Mutating a nanobody against a 3-hydroxyacyl-CoA dehydrogenase domain

A tryptophan on a target helix lay at the heart of this site, surrounded in the starting model by side chains from all three CDRs and the framework of a nanobody. The target was a 3-hydroxyacyl-CoA dehydrogenase NAD binding domain-containing protein from Pseudomonadota, possibly just one domain of it. All the structures and binding outcomes here were computed, and none was measured.

Target: MNTIKPQDVRQVTCVGAGTIGSGWAAYFLSRGLEVTATDPALDAETRLRTNIDDAWPKLERLGLSPGASRDRLRFV

Starting nanobody: QVQLQESGGGLVQPGGSLRLSCAASGDITSDTIMGWYRQAPGHQRELVAVKFTEDFTAYTESVKGRFTISRDNARKMVYLQMNSLKPEDTAVYYCNALKLVRVSGRERLYQYWGQGTQVTVSS

This is the structural model for those sequences.
Amino acid sequence: MNTIKPQDVRQVTCVGAGTIGSGWAAYFLSRGLEVTATDPALDAETRLRTNIDDAWPKLERLGLSPGASRDRLRFV
Amino acid sequence: QVQLQESGGGLVQPGGSLRLSCAASGDITSDTIMGWYRQAPGHQRELVAVKFTEDFTAYTESVKGRFTISRDNARKMVYLQMNSLKPEDTAVYYCNALKLVRVSGRERLYQYWGQGTQVTVSS
């Protein structure tokens, strides 16, 4: 339960489009990463994108990383 | 390096309250993501609350309205106020820090855990 090795990241996968999952997806997108998200629920992509849009102004106030874009989200 | 130390756990009756504290030291900045996780015996560790920014916080559904995460950047402290506690909240609670640092043009992920503090909700 100690130190985790640092890893270079360009892409992350987020499972779940609920409040927790969408929060992490929005955060990683704000840092310029590509995000692949999945959730089996029927309306999951719409909910996810809505939650990300709601979070985005808050992340903008904190500061976006170079290359940050919500267009880097892929839903599978 | 980041070190995290939790405190404030204990035994409490259903309906009671506890306030967990997490003291952070080392390379903590305001953009370090701080959160609380918990693990009950026989279960996977689950996220309870995470504070992404001052006004962007997420909670797992079972604790919404009862738990509040807060952060004091000056003192490098993170808190979890737990109200209306239920037996289902019994677990070891862990503080977590996550940061992305840009190194040589790439984002590098760092994650740190505390040792945990036991919370027991029982009659």

Numbering runs sequentially along each chain, with no antibody scheme. That tryptophan was the target's Trp24, and beside the helical surface the binder's CDR3 ran along a target strand, Gln7 to Val9. Each round mutated the best design so far, called the reference, and was compared with it.

Round 1 was E107H in CDR3. The binder's Glu107 made a backbone hydrogen bond with target Val9 and touched target Leu33. For E107H, predicted binding was higher, and it became the reference. Histidine kept those contacts, packed against Val9 and hydrogen-bonded to the backbone of target Arg31. A neutral side chain probably suited this partly greasy spot better than a carboxylate.

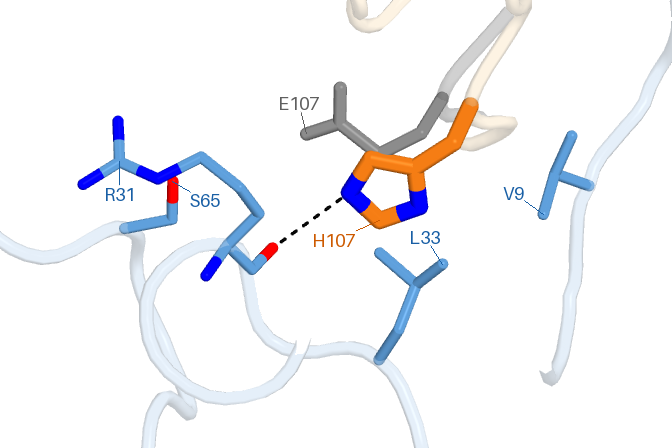
E107H beside target Val9, Arg31 and Leu33, with the old side chain in gray, the new one in orange and target residues in blue. Here and below, any dashes link polar atoms that lie close in one sampled model; the text goes by what most predictions agree on, which may be fewer bonds.

Round 2 combined A58N+H107F. Ala58 in CDR2 rested on target Thr19 and Ile20, while His107 had the contacts just described. The pair roughly matched the reference in predicted binding and was not kept. Asparagine touched only Thr19, and phenylalanine traded the hydrogen bond to target Arg31 for packing there and on Gly32. Both changes may have been neutral, or they may have cancelled.

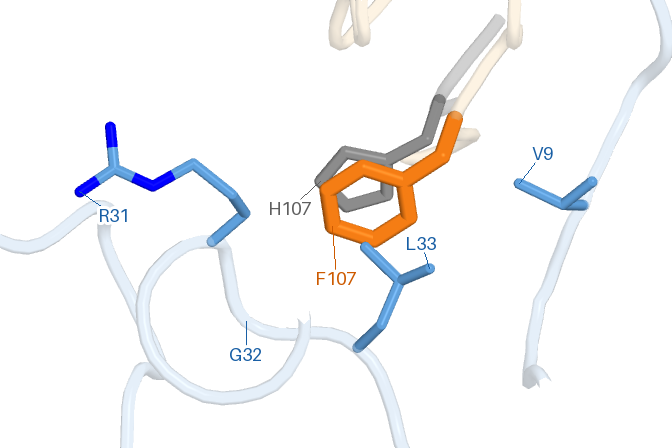
H107F with target Val9, Arg31, Gly32 and Leu33.

Round 3 tried L100P+L109A, both in CDR3. Leu100 lay against target Phe28 and Arg31, and Leu109 paired its backbone with target Gln7. The computed verdict was a severely impaired binder, with no reliable placement on the target. Proline may have distorted the loop while alanine removed hydrophobic bulk, but their effects could not be separated.

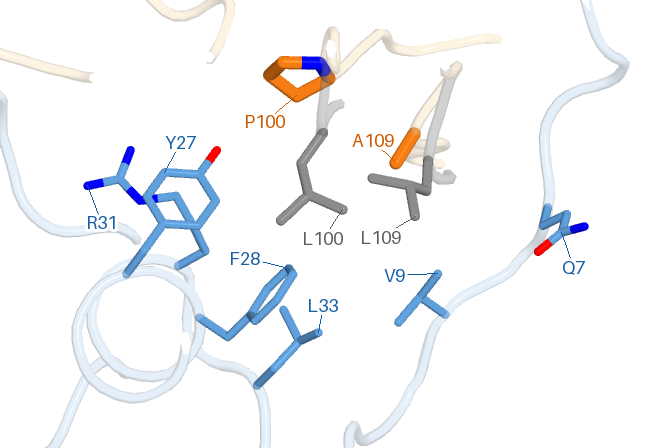
L100P+L109A laid onto the earlier design's pose, near target Gln7, Phe28 and Arg31.

Round 4 changed the same Leu100, the neighbor of target Phe28 and Arg31, on its own with L100N. The binder was predicted to hold on more loosely than the reference. Asparagine kept Arg31 but lost Phe28, which the binder's Leu98 and Leu109 now touched. A polar amide was presumably a poor substitute for leucine beside an aromatic ring.

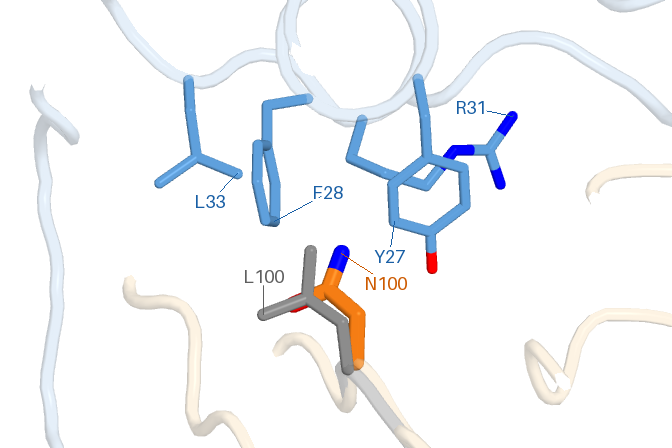
L100N among target Tyr27, Phe28 and Arg31.

Round 5 was I33V+F52D. Ile33 in CDR1 and Phe52 in CDR2 both sat against target Trp24 and Tyr27, and Phe52 also covered Gly23. The prediction came out far worse, and the complex could not be modelled with confidence. Putting a charge into this aromatic cluster seemed the likelier cause, although the round did not isolate it.

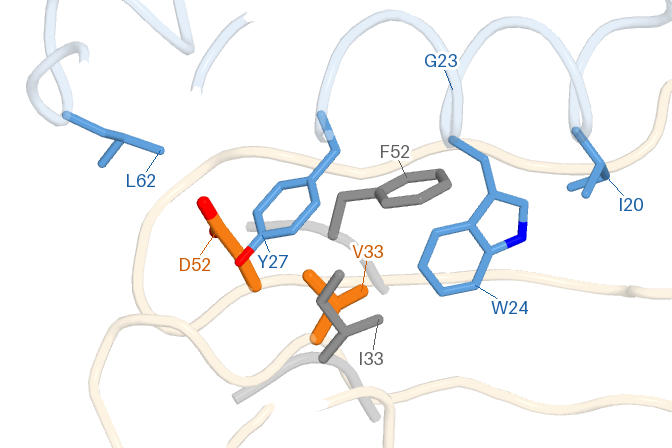
I33V+F52D near target Gly23, Trp24 and Tyr27.

Round 6 paired S30I+R106W. Ser30 in CDR1 had no consistent target contact, and Arg106 in CDR3 formed a salt bridge with target Asp8. Against the reference, this variant ranked higher for predicted binding, so both mutations were carried forward. Tryptophan lay across target Asp8 and Arg10, and the binder's Arg102 reached target Pro66, while Ile30 still had no regular partner. Replacing a positive charge near Arg10 with a broad ring may have helped, but neither mutation was tested alone.

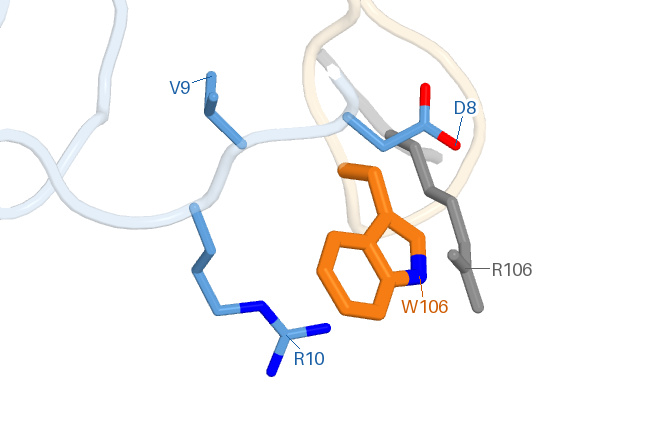
R106W with target Asp8, Val9 and Arg10.

Round 7 tested D55V in CDR2, where the binder's Asp55 touched target Lys58 and formed a salt bridge with target Arg61. Predicted binding was much lower. Valine still met Lys58, but the bridge was gone, as was the contact between binder Phe56 and Lys58. This basic patch apparently needed an acidic partner.

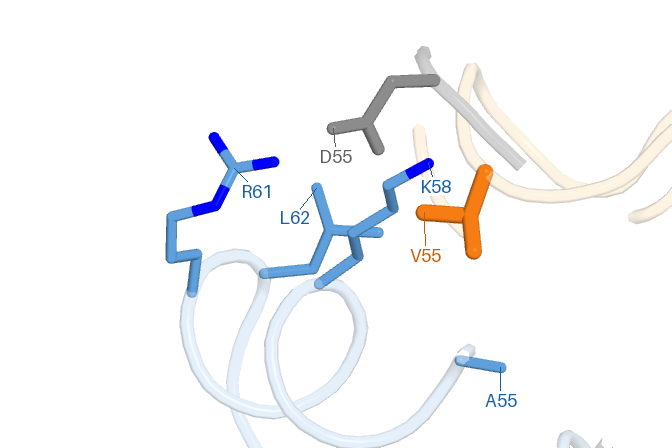
D55V facing target Lys58 and Arg61.

Round 8 made W106R+L109P. Trp106 covered target Asp8 and Arg10, and Leu109 was backbone-bonded to target Gln7. The variant fell far short of the reference in the prediction, and no dependable binding geometry emerged. Earlier designs had docked with Arg106, so suspicion fell on the proline, which lacks a backbone NH and fits poorly into paired strands.

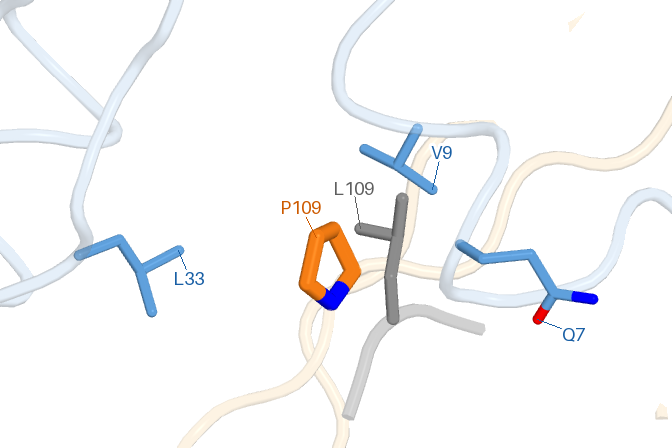
L109P near target Gln7, Val9 and Leu33.

Round 9 was R108H in CDR3. Arg108 leaned on target Pro6 and made a salt bridge with target Asp8. The model judged the variant a weaker binder. Histidine hydrogen-bonded to Asp8 but lost Pro6, and being shorter and mostly uncharged, it probably could not replace the ion pair.

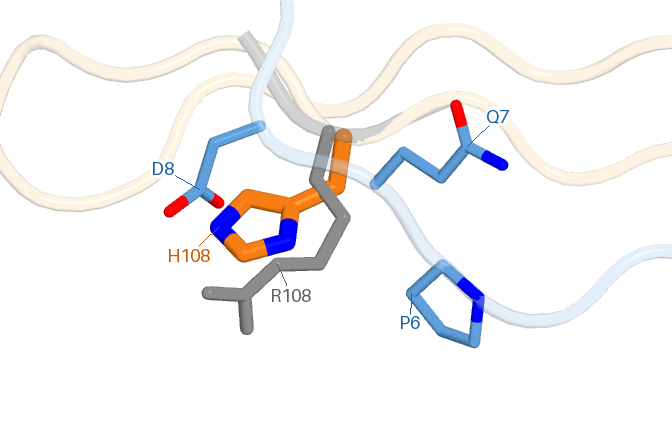
R108H alongside target Pro6, Gln7 and Asp8.

Round 10, Y110F, removed the hydroxyl from Tyr110, a CDR3 residue resting on target Pro6. The predicted grip was looser than that of the reference. Phenylalanine still met Pro6, although the binder's Tyr112 lost touch with target Thr3. The contacts did not reveal why the hydroxyl mattered.

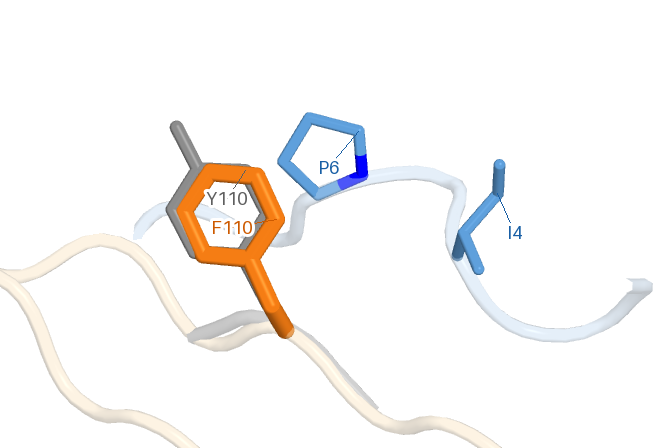
Y110F next to target Ile4 and Pro6.

Round 11 tried H107W. His107 hydrogen-bonded to the backbones of target Val9 and Arg31 and touched target Leu33. The computed result was worse. Tryptophan kept all of this and added packing on target Arg31 and Ser65, while binder Arg102 lost target Pro66. The larger ring may have crowded the loop, so that the extra contacts brought no benefit.

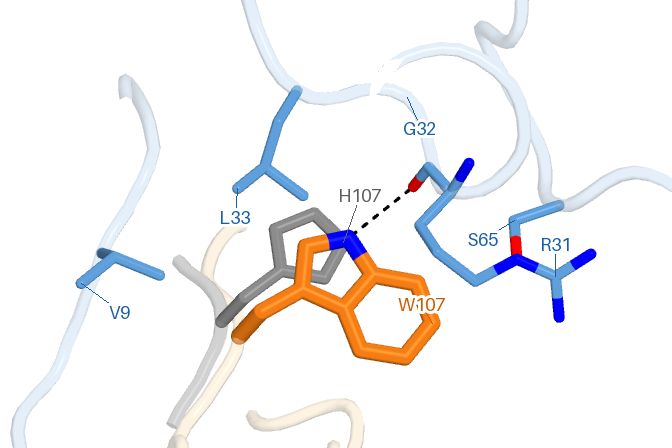
H107W among target Val9, Arg31, Leu33 and Ser65.

Round 12 returned to Tyr110, the partner of target Pro6, with Y110I. It ranked below the reference for predicted binding. Isoleucine touched target Ile4 as well as Pro6, but binder Tyr112 again lost target Thr3, and Arg102 lost target Pro66. Since phenylalanine had also fallen short, tyrosine may have helped position this end of CDR3 in a way hydrophobicity alone could not.

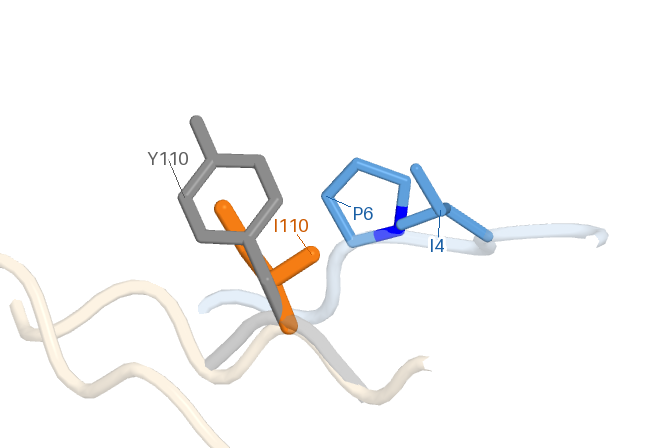
Y110I with target Ile4 and Pro6.

Round 13 was H107L, replacing the histidine that contacted target Val9, Arg31 and Leu33. Predicted binding held about steady, and His107 stayed. Leucine kept the backbone pairing with Val9 and packed on Arg31 and Leu33, while binder Arg102 took up a hydrogen bond to the Arg31 backbone. Histidine's own bond therefore looked dispensable, with a neutral side chain of moderate size apparently enough.

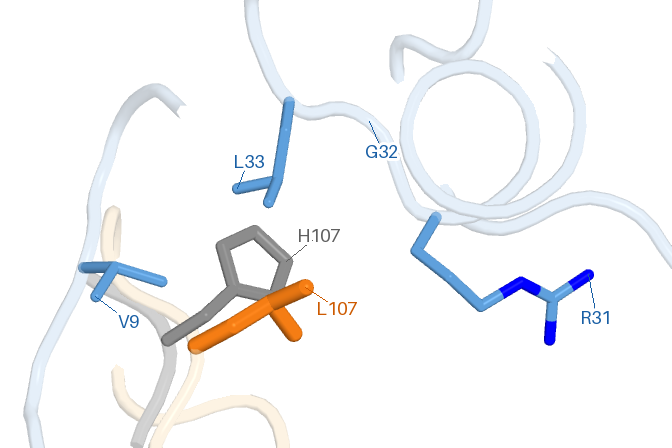
H107L beside target Val9, Arg31 and Leu33.

Round 14 applied R108N to the arginine that touched target Pro6 and paired with target Asp8. The variant was predicted to underperform the reference. Asparagine retained Pro6 but lost Asp8. Histidine had kept a bond to Asp8 and asparagine the packing, yet neither sufficed, which pointed to a need for arginine's charge and reach.

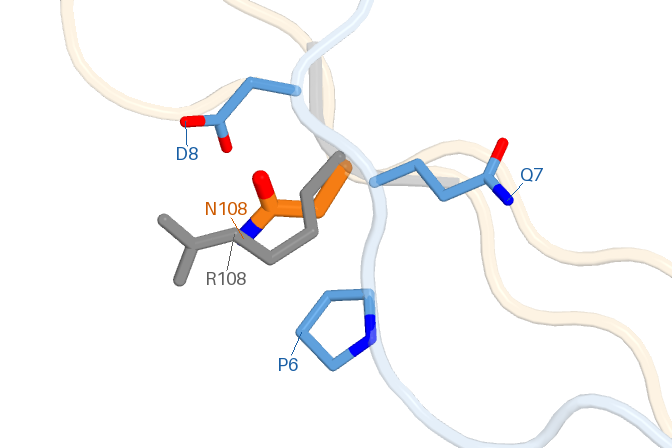
R108N near target Pro6 and Asp8.

Round 15 tested I33V alone, trimming the CDR1 residue that sat on target Trp24 and Tyr27. The computed verdict was an improved binder, which became the reference. Valine kept both partners. Nearby, binder Ile30 reached target Leu62, binder Asp31 gained a salt bridge with target Arg31, and Leu100 packed on target Phe28. The smaller side chain may have let the loops settle closer. This also strengthened the case against F52D in round 5.

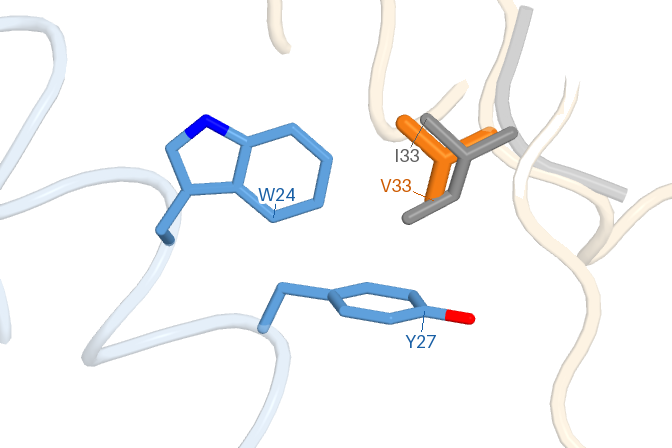
I33V against target Trp24 and Tyr27.

Round 16 followed with V33R at the same spot against target Trp24 and Tyr27. The binder was expected to hold on far more loosely, and it had no credible docked arrangement. Arginine can stack on aromatic rings, but this snug hydrophobic position probably could accommodate neither its length nor its charge.

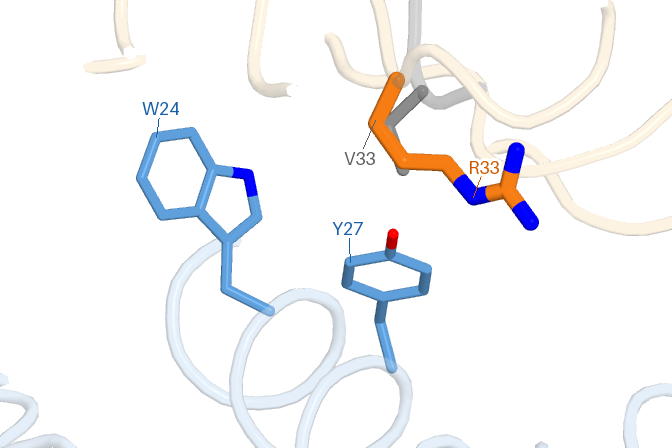
V33R with target Trp24 and Tyr27.

Round 17 combined D31S+D55N. The binder's Asp31 in CDR1 had a salt bridge with target Arg31, a backbone hydrogen bond with Tyr27 and contact with Leu62, while its Asp55 engaged target Lys58 and Arg61. The prediction was worse. Serine kept Tyr27 and Leu62 but lost the bridge, and asparagine only grazed Lys58 and Arg61. Losing the acids was the likely cost, though its division between them was unknown.

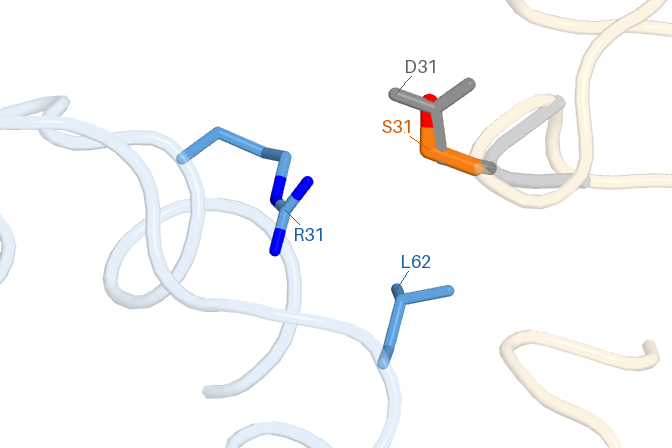
D31S near target Arg31 and Leu62.

Round 18 was F52W+L109R. Phe52 covered target Gly23, Trp24 and Tyr27, and Leu109 touched target Phe28 besides pairing with Gln7. The variant ranked far below the reference for predicted binding. The new tryptophan left Gly23 and Trp24, lying instead on target Tyr27, Arg31, Leu59 and Leu62, and framework Leu47 also lost Trp24. Arginine added a hydrogen bond to Gln7 but gave up Phe28. Either disruption of hydrophobic packing could have contributed.

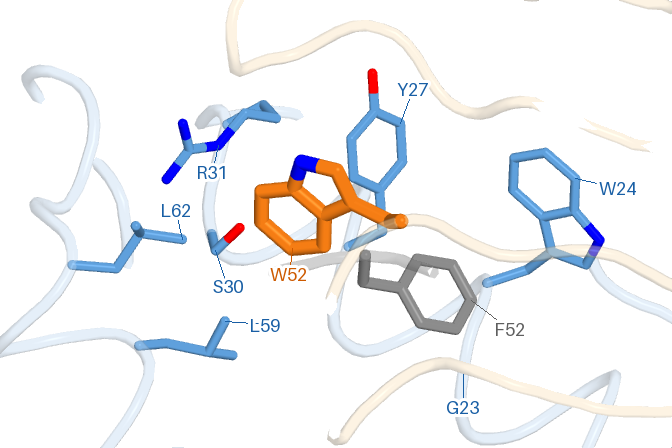
F52W among target Gly23, Trp24, Tyr27, Arg31, Leu59 and Leu62.

Round 19 tried L109Y, again replacing the leucine that met target Gln7 and Phe28. Predicted binding was lower. The backbone bond survived, but Phe28 was lost, and the binder's Arg108 and Tyr110 both came off target Pro6. The larger ring probably nudged this stretch of CDR3 out of place.

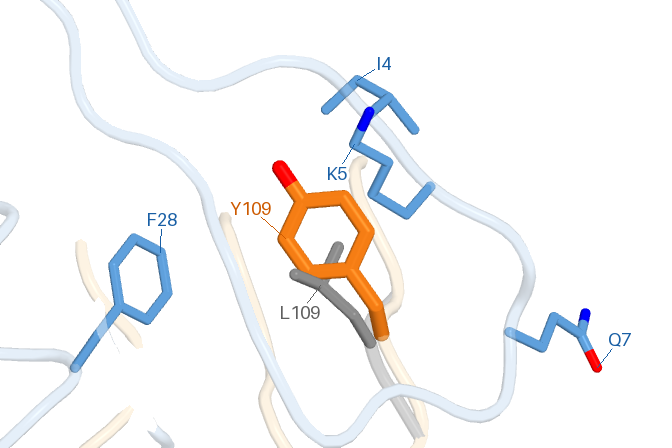
L109Y near target Ile4, Gln7 and Phe28.

The best design overall was the reference from round 15, carrying S30I+I33V+R106W+E107H. It had a confidently modelled interface and was predicted to bind far better than the starting nanobody.

Final nanobody: QVQLQESGGGLVQPGGSLRLSCAASGDITIDTVMGWYRQAPGHQRELVAVKFTEDFTAYTESVKGRFTISRDNARKMVYLQMNSLKPEDTAVYYCNALKLVRVSGWHRLYQYWGQGTQVTVSS

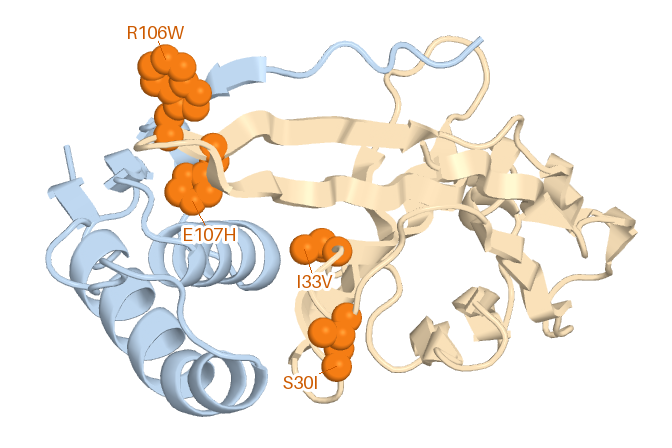
The final complex, with the target in pale blue, the binder in pale orange and the side chains that differ from the start as orange spheres.

Taken together, the predictions favored a close hydrophobic fit around target Trp24, Tyr27 and Phe28, with valine at binder position 33, phenylalanine at 52 and leucine at 100. The binder's Leu47, Val50, Phe56 and Leu98 also packed on the helical surface but were never varied. At the edges, the predictions favored complementary charges: binder Asp55 for target Arg61, Arg108 for target Asp8 and, less certainly, Asp31 for target Arg31.

Along the target strand, they favored intact backbone pairing from binder positions 107 and 109 to target Val9 and Gln7, with a medium-sized neutral residue at 107, leucine at 109 and tyrosine at 110. Ile30 and Trp106 were supported only as a pair. The changes to avoid, by these predictions, were charged or polar groups in the aromatic cluster, loss of the Asp55 or Arg108 salt bridges, oversized side chains in snug positions and, probably, proline in the contacting stretch of CDR3.